# Side-chain changes in a nanobody directed at thioredoxin

The surface covered by the nanobody lies around the active-site motif of a thioredoxin from Alphaproteobacteria. It comprises the tryptophan and cysteine that open the motif, a nearby aspartate, and neighbouring loops with exposed backbone. All structures were computed rather than measured, and every effect was inferred by comparing how well the modelled interfaces were rated.

Target sequence: MKEVTDATFKSEVLNSGKPVLVKFGAEWCGPCRMLAPILEEVLAAESANFGIVSVDVDNCPKISAEYGIQSLPTMILFKGGENVAQFMGMMQKEDVISRVKEVI

Starting nanobody: EVQLVESGGGLVQAGGSLRLSCAASGSISFSGLSRWYRQAPGKQRELVASIDSDGITKYVDSVKGRFTISRDNAENTLYLQMNSLKPEDTAVYYCWDADPGYLANFYWGQGTQVTVSS

Structure prediction before any mutation:
Amino acid sequence: MKEVTDATFKSEVLNSGKPVLVKFGAEWCGPCRMLAPILEEVLAAESANFGIVSVDVDNCPKISAEYGIQSLPTMILFKGGENVAQFMGMMQKEDVISRVKEVI
Amino acid sequence: EVQLVESGGGLVQAGGSLRLSCAASGSISFSGLSRWYRQAPGKQRELVASIDSDGITKYVDSVKGRFTISRDNAENTLYLQMNSLKPEDTAVYYCWDADPGYLANFYWGQGTQVTVSS
Repeated sequence: MKEVTDATFKSEVLNSGKPVLVKFGAEWCGPCRMLAPILEEVLAAESANFGIVSVDVDNCPKISAEYGIQSLPTMILFKGGENVAQFMGMMQKEDVISRVKEVI
Repeated sequence: EVQLVESGGGLVQAGGSLRLSCAASGSISFSGLSRWYRQAPGKQRELVASIDSDGITKYVDSVKGRFTISRDNAENTLYLQMNSLKPEDTAVYYCWDADPGYLANFYWGQGTQVTVSS
């Protein structure tokens, strides 16, 4: 799962040709570590339909502030450069897939 | 609204001391990971000090031996004792806290100005 930064967010997320699910996390966030392998499984299953990238809120204060991130993990789905859905907290693989596919 | 509110900033001469306080409202407890950051004019915000749930502290090299982070759980307050202040310590200082738990919330304070004159 690719990590994006304040410098690469526009090109990797906002200008992507397909929907992108952005996971906001941090190294000190235990639930974020548990979500990571789940999202790798989702990406392996759904890479043709949407991408998944990560943002570390400690390394990306500008993007985290812009989207009002105050709790982790938080996932934001972008489609055509627009924030179209948000999901907070732990989710299972099947729930992530179904929730994303309802919107894309 | 859940807020962190810093106090104790101001103008001080080089070599002086200040003690910053950060009071929490709402459900914030300072029992997990707490940090102080600072941002000097025209510079990026930088981590100054941290204290984790085990009470282990870390500091940026430029403040080691001069600054001390601490907390008082009974008063629900985070502190930064700043001794031997230098003009390069001039910045807006921000309190930061991440609560432990299933959904890890984190909060920024609004900042307090520290100005160290020569």

Residues are numbered sequentially along each chain, not by an antibody scheme. In the starting model, nanobody Leu33 (CDR1), Trp96, Ala98, Ala104 and Phe106 (all CDR3) surrounded target Trp28, while Arg35 (CDR1) formed a salt bridge with target Asp58. The backbones of Ala104 and Phe106 were hydrogen-bonded to those of target Leu72 and Gln70, respectively. All mutations were made in the nanobody, and each mutant was built from and compared with the baseline, the best design up to that point.

## 1. Ala98Val/Tyr102Leu

Ala98Val/Tyr102Leu was predicted to improve binding and became the baseline. Within CDR3, Val98 kept the contact that alanine had made with target Trp28. Tyr102 had rested against target Met90, whereas Leu102 only grazed target Pro31. Valine may offer the indole more nonpolar surface, but the contacts did not clearly explain the gain, and neither mutation could be credited alone.

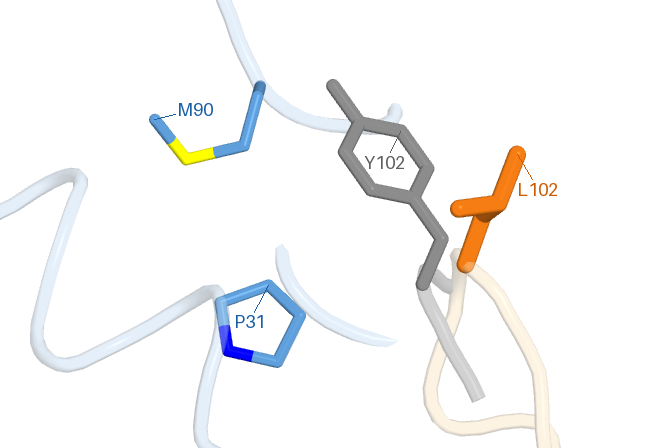
Tyr102Leu near target Pro31 and Met90, with the old side chain gray, the new one orange and target residues blue. Each close-up shows one of several predicted models, with close polar atoms joined by dashes; only those that persist from model to model count as bonds in the text.

## 2. Arg35His/Trp96Phe/Leu102Met/Phe106Gln

Arg35His/Trp96Phe/Leu102Met/Phe106Gln was strongly disfavored by the calculation, which found no reliable binding arrangement. Histidine is shorter than arginine and mostly uncharged, making it a poor partner for target Asp58. Two aromatic neighbours of target Trp28 also became smaller or polar. Any of these changes could have contributed.

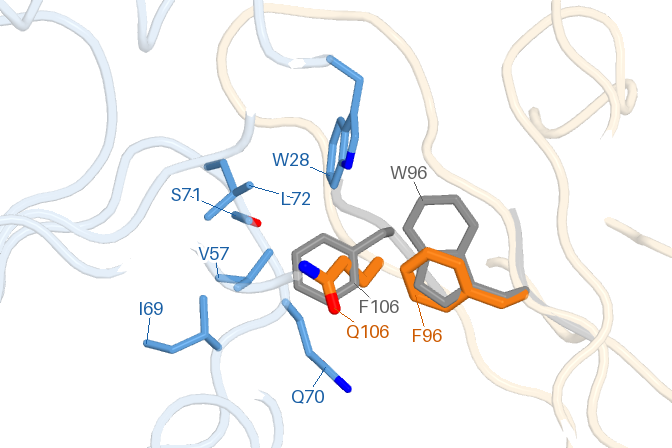
Phe106Gln and Trp96Phe overlaid on the baseline pose, with target Trp28, Val57 and Ile69 to Leu72.

## 3. Val98Ile/Leu102Phe/Leu103Gly/Asn105Ser

With Val98Ile/Leu102Phe/Leu103Gly/Asn105Ser, predicted affinity decreased sharply and the nanobody could not be placed with confidence. In the baseline, Leu103 lay lightly against target Ser71 to Pro73, Met88 and Gly89, and Asn105 was hydrogen-bonded to target Ser71. Glycine may have loosened CDR3 and serine may have been too short for that bond, although the four effects were inseparable.

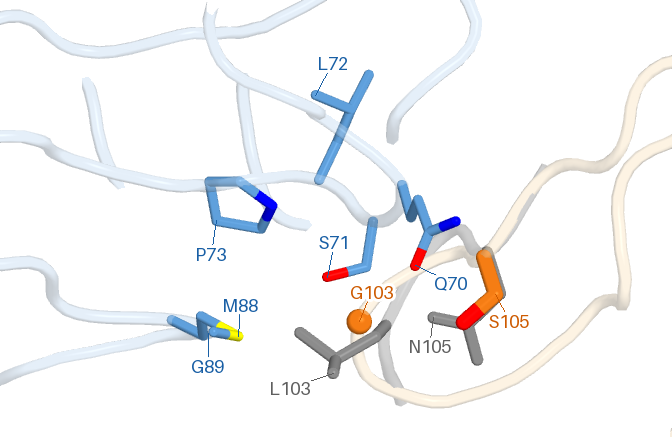
Leu103Gly and Asn105Ser beside target Gln70 to Pro73, Met88 and Gly89.

## 4. Trp96Leu

The Trp96Leu mutant was expected to be a weaker binder, and its position on the target was uncertain. Trp96 had lain against target Trp28. Leucine retains hydrophobicity but lacks the broad aromatic face, which suggested that the size or shape of the indole mattered here.

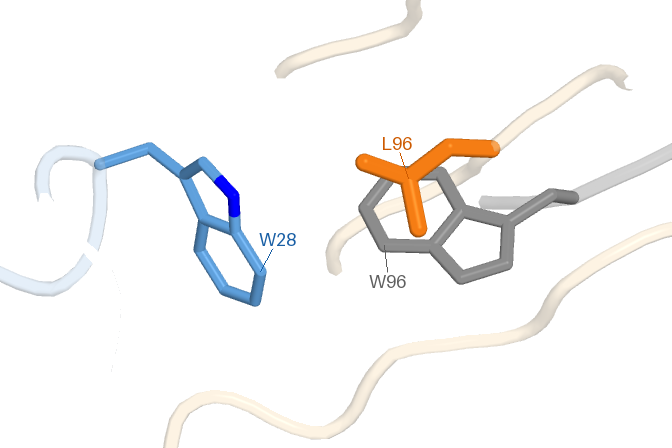
Trp96Leu beside target Trp28.

## 5. Leu33Ile/Leu102Ile/Asn105Pro/Phe106Leu

Leu33Ile/Leu102Ile/Asn105Pro/Phe106Leu was computed to be highly unfavorable and yielded no dependable complex. Leu33 and Phe106 had both touched target Trp28. Proline cannot reproduce the hydrogen bond from Asn105 to target Ser71, and it restricts the backbone between the two residues that pair with the target loop. It was therefore a plausible, though unproven, cause.

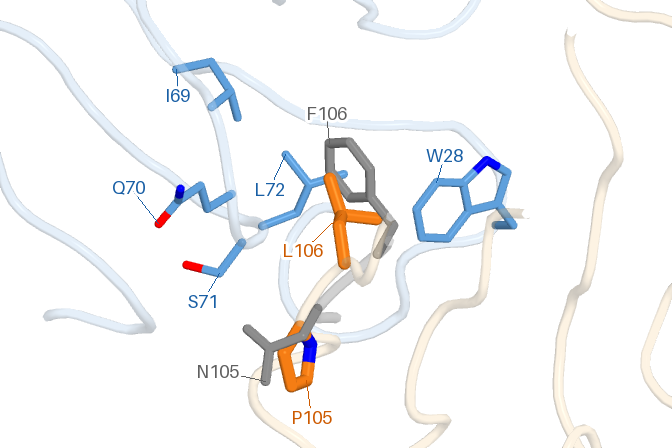
Phe106Leu and Asn105Pro with target Trp28 and Ile69 to Leu72.

## 6. Asn105Leu

On its own, Asn105Leu was predicted to impair binding severely, leaving the pose unresolved. Leucine resembles asparagine in size but has no polar group to offer target Ser71. The result suggested that a purely nonpolar side chain was ill suited to this polar edge of the site.

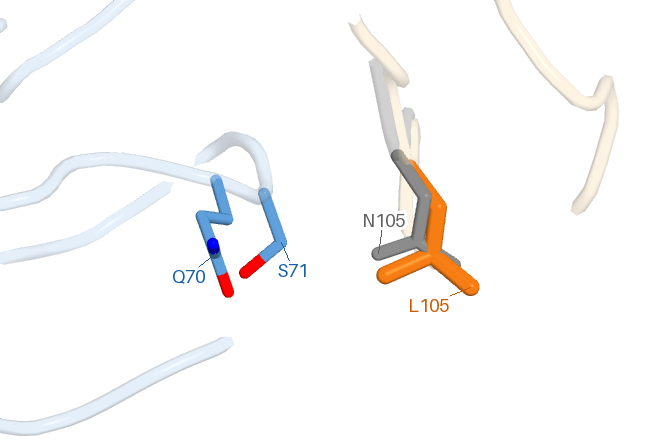
Asn105Leu next to target Gln70 and Ser71.

## 7. Val98Ala/Asn105Thr

Predicted affinity decreased for Val98Ala/Asn105Thr. The restored Ala98 still met target Trp28, but Thr105 only brushed target Gln70 and Ser71, without the hydrogen bond made by asparagine. The short, β-branched threonine may have fitted this stretch of CDR3 poorly, although the reversion at position 98 could not be excluded as a cause.

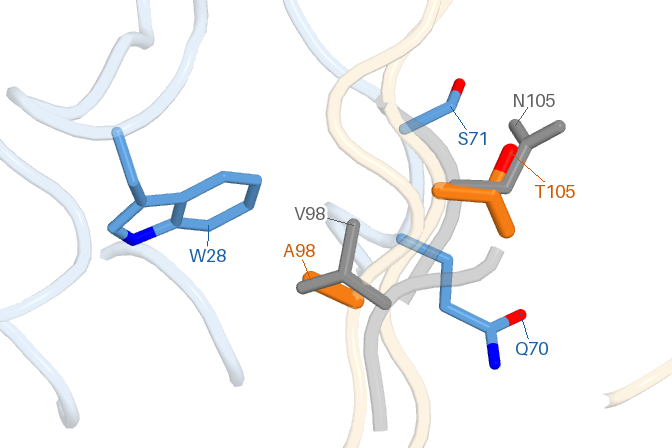
Asn105Thr and Val98Ala with target Trp28, Gln70 and Ser71.

## 8. Ala104Val

Ala104Val was favored by the calculation and was carried forward. Valine preserved the contacts with target Trp28 and Cys29 and the backbone hydrogen bond to target Leu72, while also reaching target Pro31. Its additional methyl groups probably filled nonpolar space beside the active site without displacing the backbone.

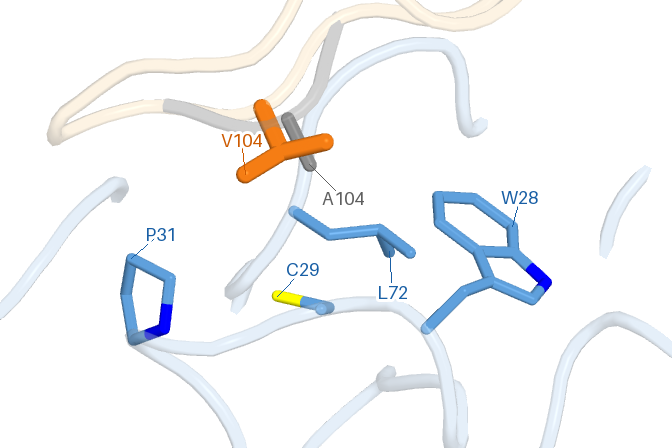
Ala104Val among target Trp28, Cys29, Pro31 and Leu72.

## 9. Leu33Phe

Leu33Phe was computed to be unfavorable. Both side chains lay against target Trp28, so the contacts did not account for the difference. The larger, more rigid ring may have been harder to accommodate among the other residues around the indole.

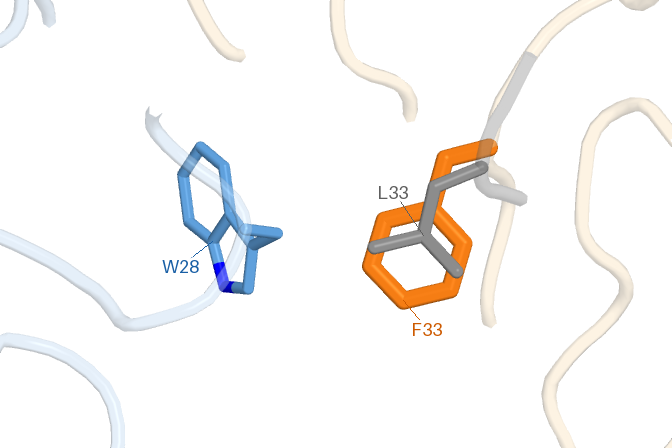
Leu33Phe beside target Trp28.

## 10. Arg35Tyr/Leu102Asp/Val104Ile/Phe106Glu

The Arg35Tyr/Leu102Asp/Val104Ile/Phe106Glu mutant was expected to be a much weaker binder, and no credible pose emerged. It removed the positive partner of target Asp58 and enlarged residue 104. It also introduced carboxylates at position 102, near target Pro31, and position 106, where phenylalanine had met target Trp28, Ile69, Gln70 and Leu72. Burying charge against such largely nonpolar surfaces would probably be costly.

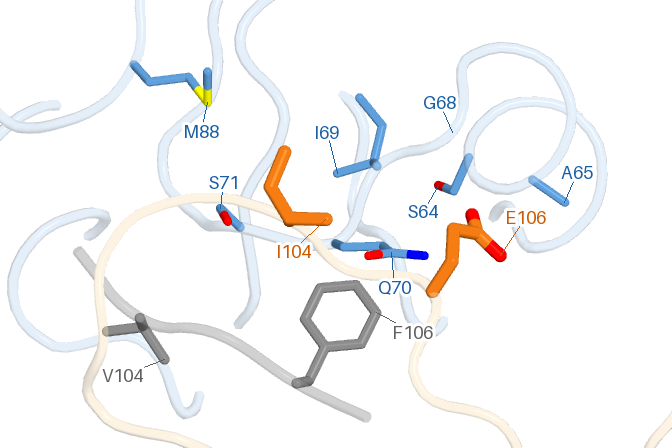
Val104Ile and Phe106Glu overlaid on the baseline pose, with target Ser64, Ala65, Gly68 to Ser71 and Met88.

## 11. Arg35Tyr/Leu102Phe/Leu103Met/Phe106Met

A large decrease in predicted affinity followed Arg35Tyr/Leu102Phe/Leu103Met/Phe106Met, with no trustworthy model of the complex. The three CDR3 positions remained hydrophobic, including 103, where the baseline leucine rested against target Ser71, Leu72 and Met88. Loss of the salt bridge to target Asp58 was thus a reasonable suspect, but altered side-chain shapes may also have mattered.

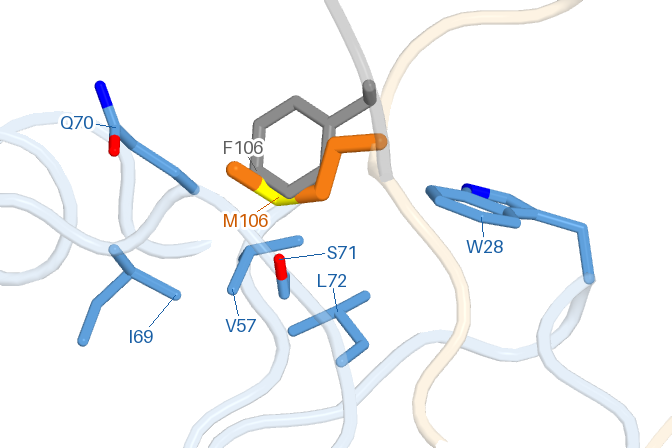
Phe106Met with target Trp28, Val57 and Ile69 to Leu72.

## 12. Leu33Arg/Val98Leu/Leu103Gln/Phe106Trp

The calculation heavily disfavored Leu33Arg/Val98Leu/Leu103Gln/Phe106Trp and did not settle on a binding mode. Three neighbours of target Trp28 grew at once, one of them gaining a charge, while the leucine against target Met88 became polar. Crowding and lost nonpolar contact were both possible explanations.

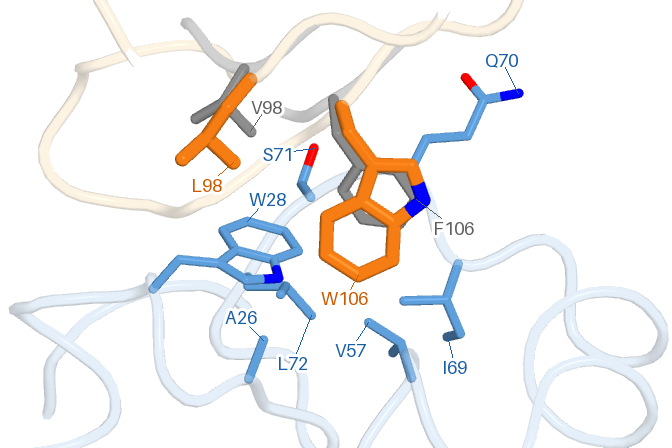
Phe106Trp and Val98Leu overlaid on the baseline pose, with target Ala26, Trp28, Val57 and Ile69 to Leu72.

## 13. Gly55Asp

Gly55Asp left predicted affinity essentially unchanged and was not retained. Neither residue at this CDR2 position made a persistent contact with the target, which presumably explained why the added charge was tolerated.

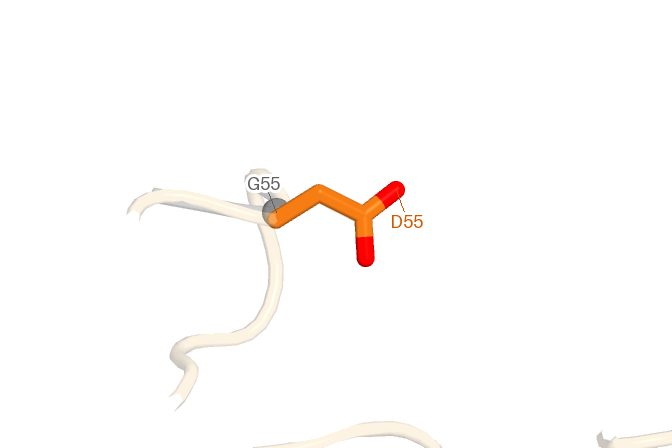
Gly55Asp, with no target residue close enough to be drawn.

## 14. Leu33Asp/Arg35Lys/Gly101His/Leu103Met

Leu33Asp/Arg35Lys/Gly101His/Leu103Met was predicted to impair binding greatly, and the placement of the nanobody was unreliable. Aspartate replaced a nonpolar neighbour of target Trp28, and histidine added bulk where CDR3 Gly101 had skimmed target Pro31. Lysine kept the charge facing target Asp58, though not the geometry of arginine, and its own effect could not be judged.

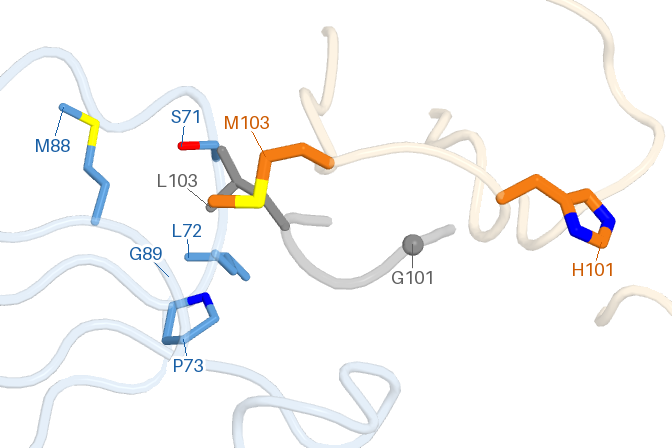
Leu103Met and Gly101His with target Ser71 to Pro73, Met88 and Gly89.

## 15. Leu33Ile/Val104Leu

Leu33Ile/Val104Leu was computed to be markedly unfavorable. Ile33 still touched target Trp28. Leu104 kept its backbone hydrogen bond and its contacts with target Trp28 and Cys29, but lay against target Leu72 in place of Pro31. Nanobody Asn105 lost its hydrogen bond to target Ser71, and Phe106 exchanged contact with target Trp28 for Ser71. The longer leucine may have shifted CDR3, although Ile33 could have shared responsibility.

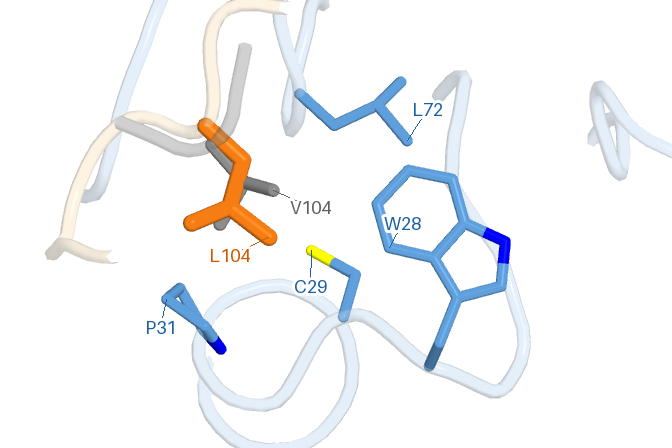
Val104Leu among target Trp28, Cys29, Pro31 and Leu72.

## 16. Val98Ile

Val98Ile was computed to be roughly neutral, so the baseline kept valine. Isoleucine met target Trp28 just as valine had, suggesting that there was room for an extra carbon but little to gain from it.

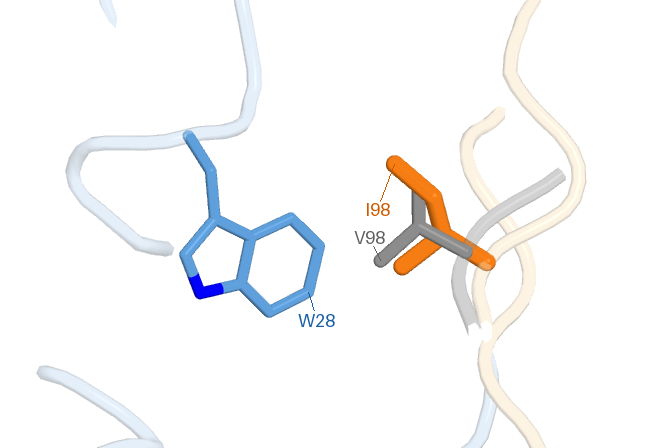
Val98Ile beside target Trp28.

## 17. Arg35Leu/Val98Ala/Asn105Leu/Phe106Asp

For Arg35Leu/Val98Ala/Asn105Leu/Phe106Asp, predicted affinity decreased steeply and no well-defined complex was obtained. The mutant included Asn105Leu, already strongly disfavored alone. It also removed the salt bridge to target Asp58 and put a carboxylate where phenylalanine had met target Trp28 and Leu72, so several penalties probably coincided.

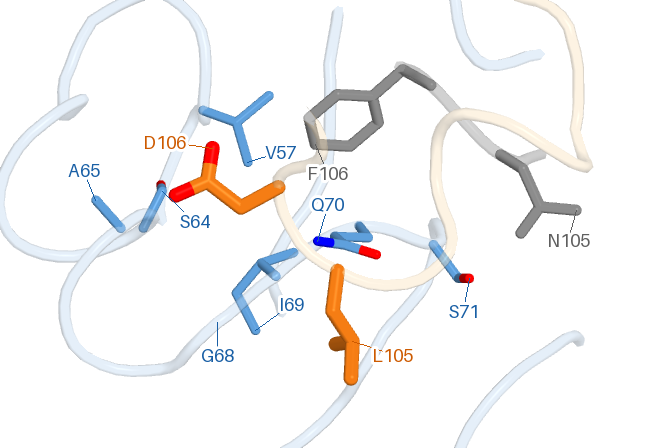
Phe106Asp and Asn105Leu overlaid on the baseline pose, with target Val57, Ser64, Ala65 and Gly68 to Ser71.

## 18. Val98Ala/Asp99Gln/Asn105Arg/Phe106Leu

The Val98Ala/Asp99Gln/Asn105Arg/Phe106Leu mutant was expected to be a stronger binder and became the baseline. Ala98 remained against target Trp28, and CDR3 position 99 had no lasting target contact before or after. Arg105 only grazed target Gln70 and Ser71, without the hydrogen bond that asparagine had made. Leu106 lost target Ile69 but kept Trp28, Gln70, Leu72 and the backbone bond to Gln70, while nanobody Val104 lost contact with target Trp28.

These contacts did not explain the gain. The more positive CDR3 may have suited the target, or leucine may have fitted better, but no mutation was isolated. The result did show that neither the Asn105 hydrogen bond nor an aromatic residue 106 was indispensable in the models.

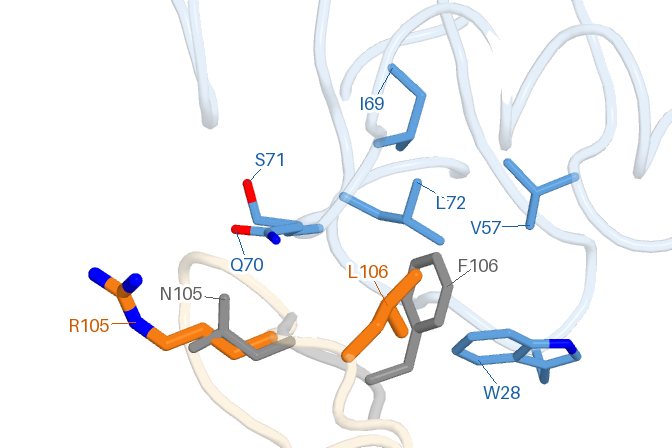
Phe106Leu and Asn105Arg with target Trp28, Val57 and Ile69 to Leu72.

## The resulting design and the preferences of the site

Mutant 18 was the best design overall, with a confidently modelled interface and a predicted affinity far above that of the starting nanobody. Because position 98 had returned to alanine, it differed from the start by Asp99Gln/Tyr102Leu/Ala104Val/Asn105Arg/Phe106Leu.

Final nanobody: EVQLVESGGGLVQAGGSLRLSCAASGSISFSGLSRWYRQAPGKQRELVASIDSDGITKYVDSVKGRFTISRDNAENTLYLQMNSLKPEDTAVYYCWDAQPGLLVRLYWGQGTQVTVSS

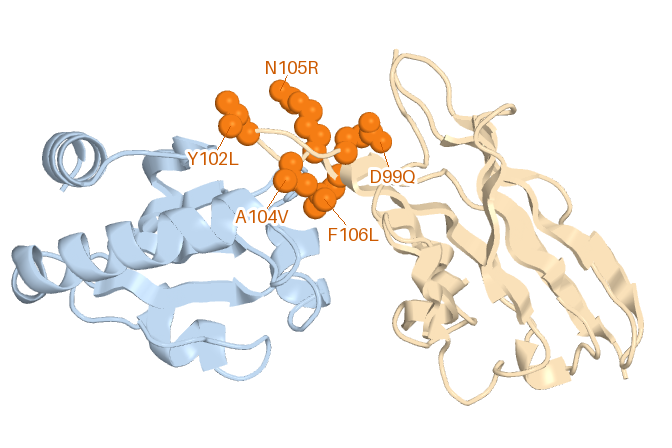
The final complex, with the target pale blue, the nanobody pale orange and the side chains that differ from the start as orange spheres.

The predictions favored a nonpolar enclosure of target Trp28, formed by nanobody Leu33, Trp96, a small aliphatic residue at 98, and leucine or phenylalanine at 106. They also favored a CDR3 backbone paired with target Leu72 and Gln70 through positions 104 and 106. Valine at 104, against target Cys29 and Pro31, gave the only predicted gain traceable to a single mutation. Arg35, facing target Asp58, and Leu103, against target Ser71 and Met88, were replaced only in disfavored combinations, so the case for keeping them was indirect. Position 105 accepted polar asparagine or, alongside other changes, arginine.

The calculations argued against phenylalanine at 33 and leucine at 96 or 105. With less certainty, since these were tested only in combination, they disfavored proline or threonine at 105, residues larger than valine at 104, and charged side chains at 33 or 106, against the nonpolar face of target Trp28.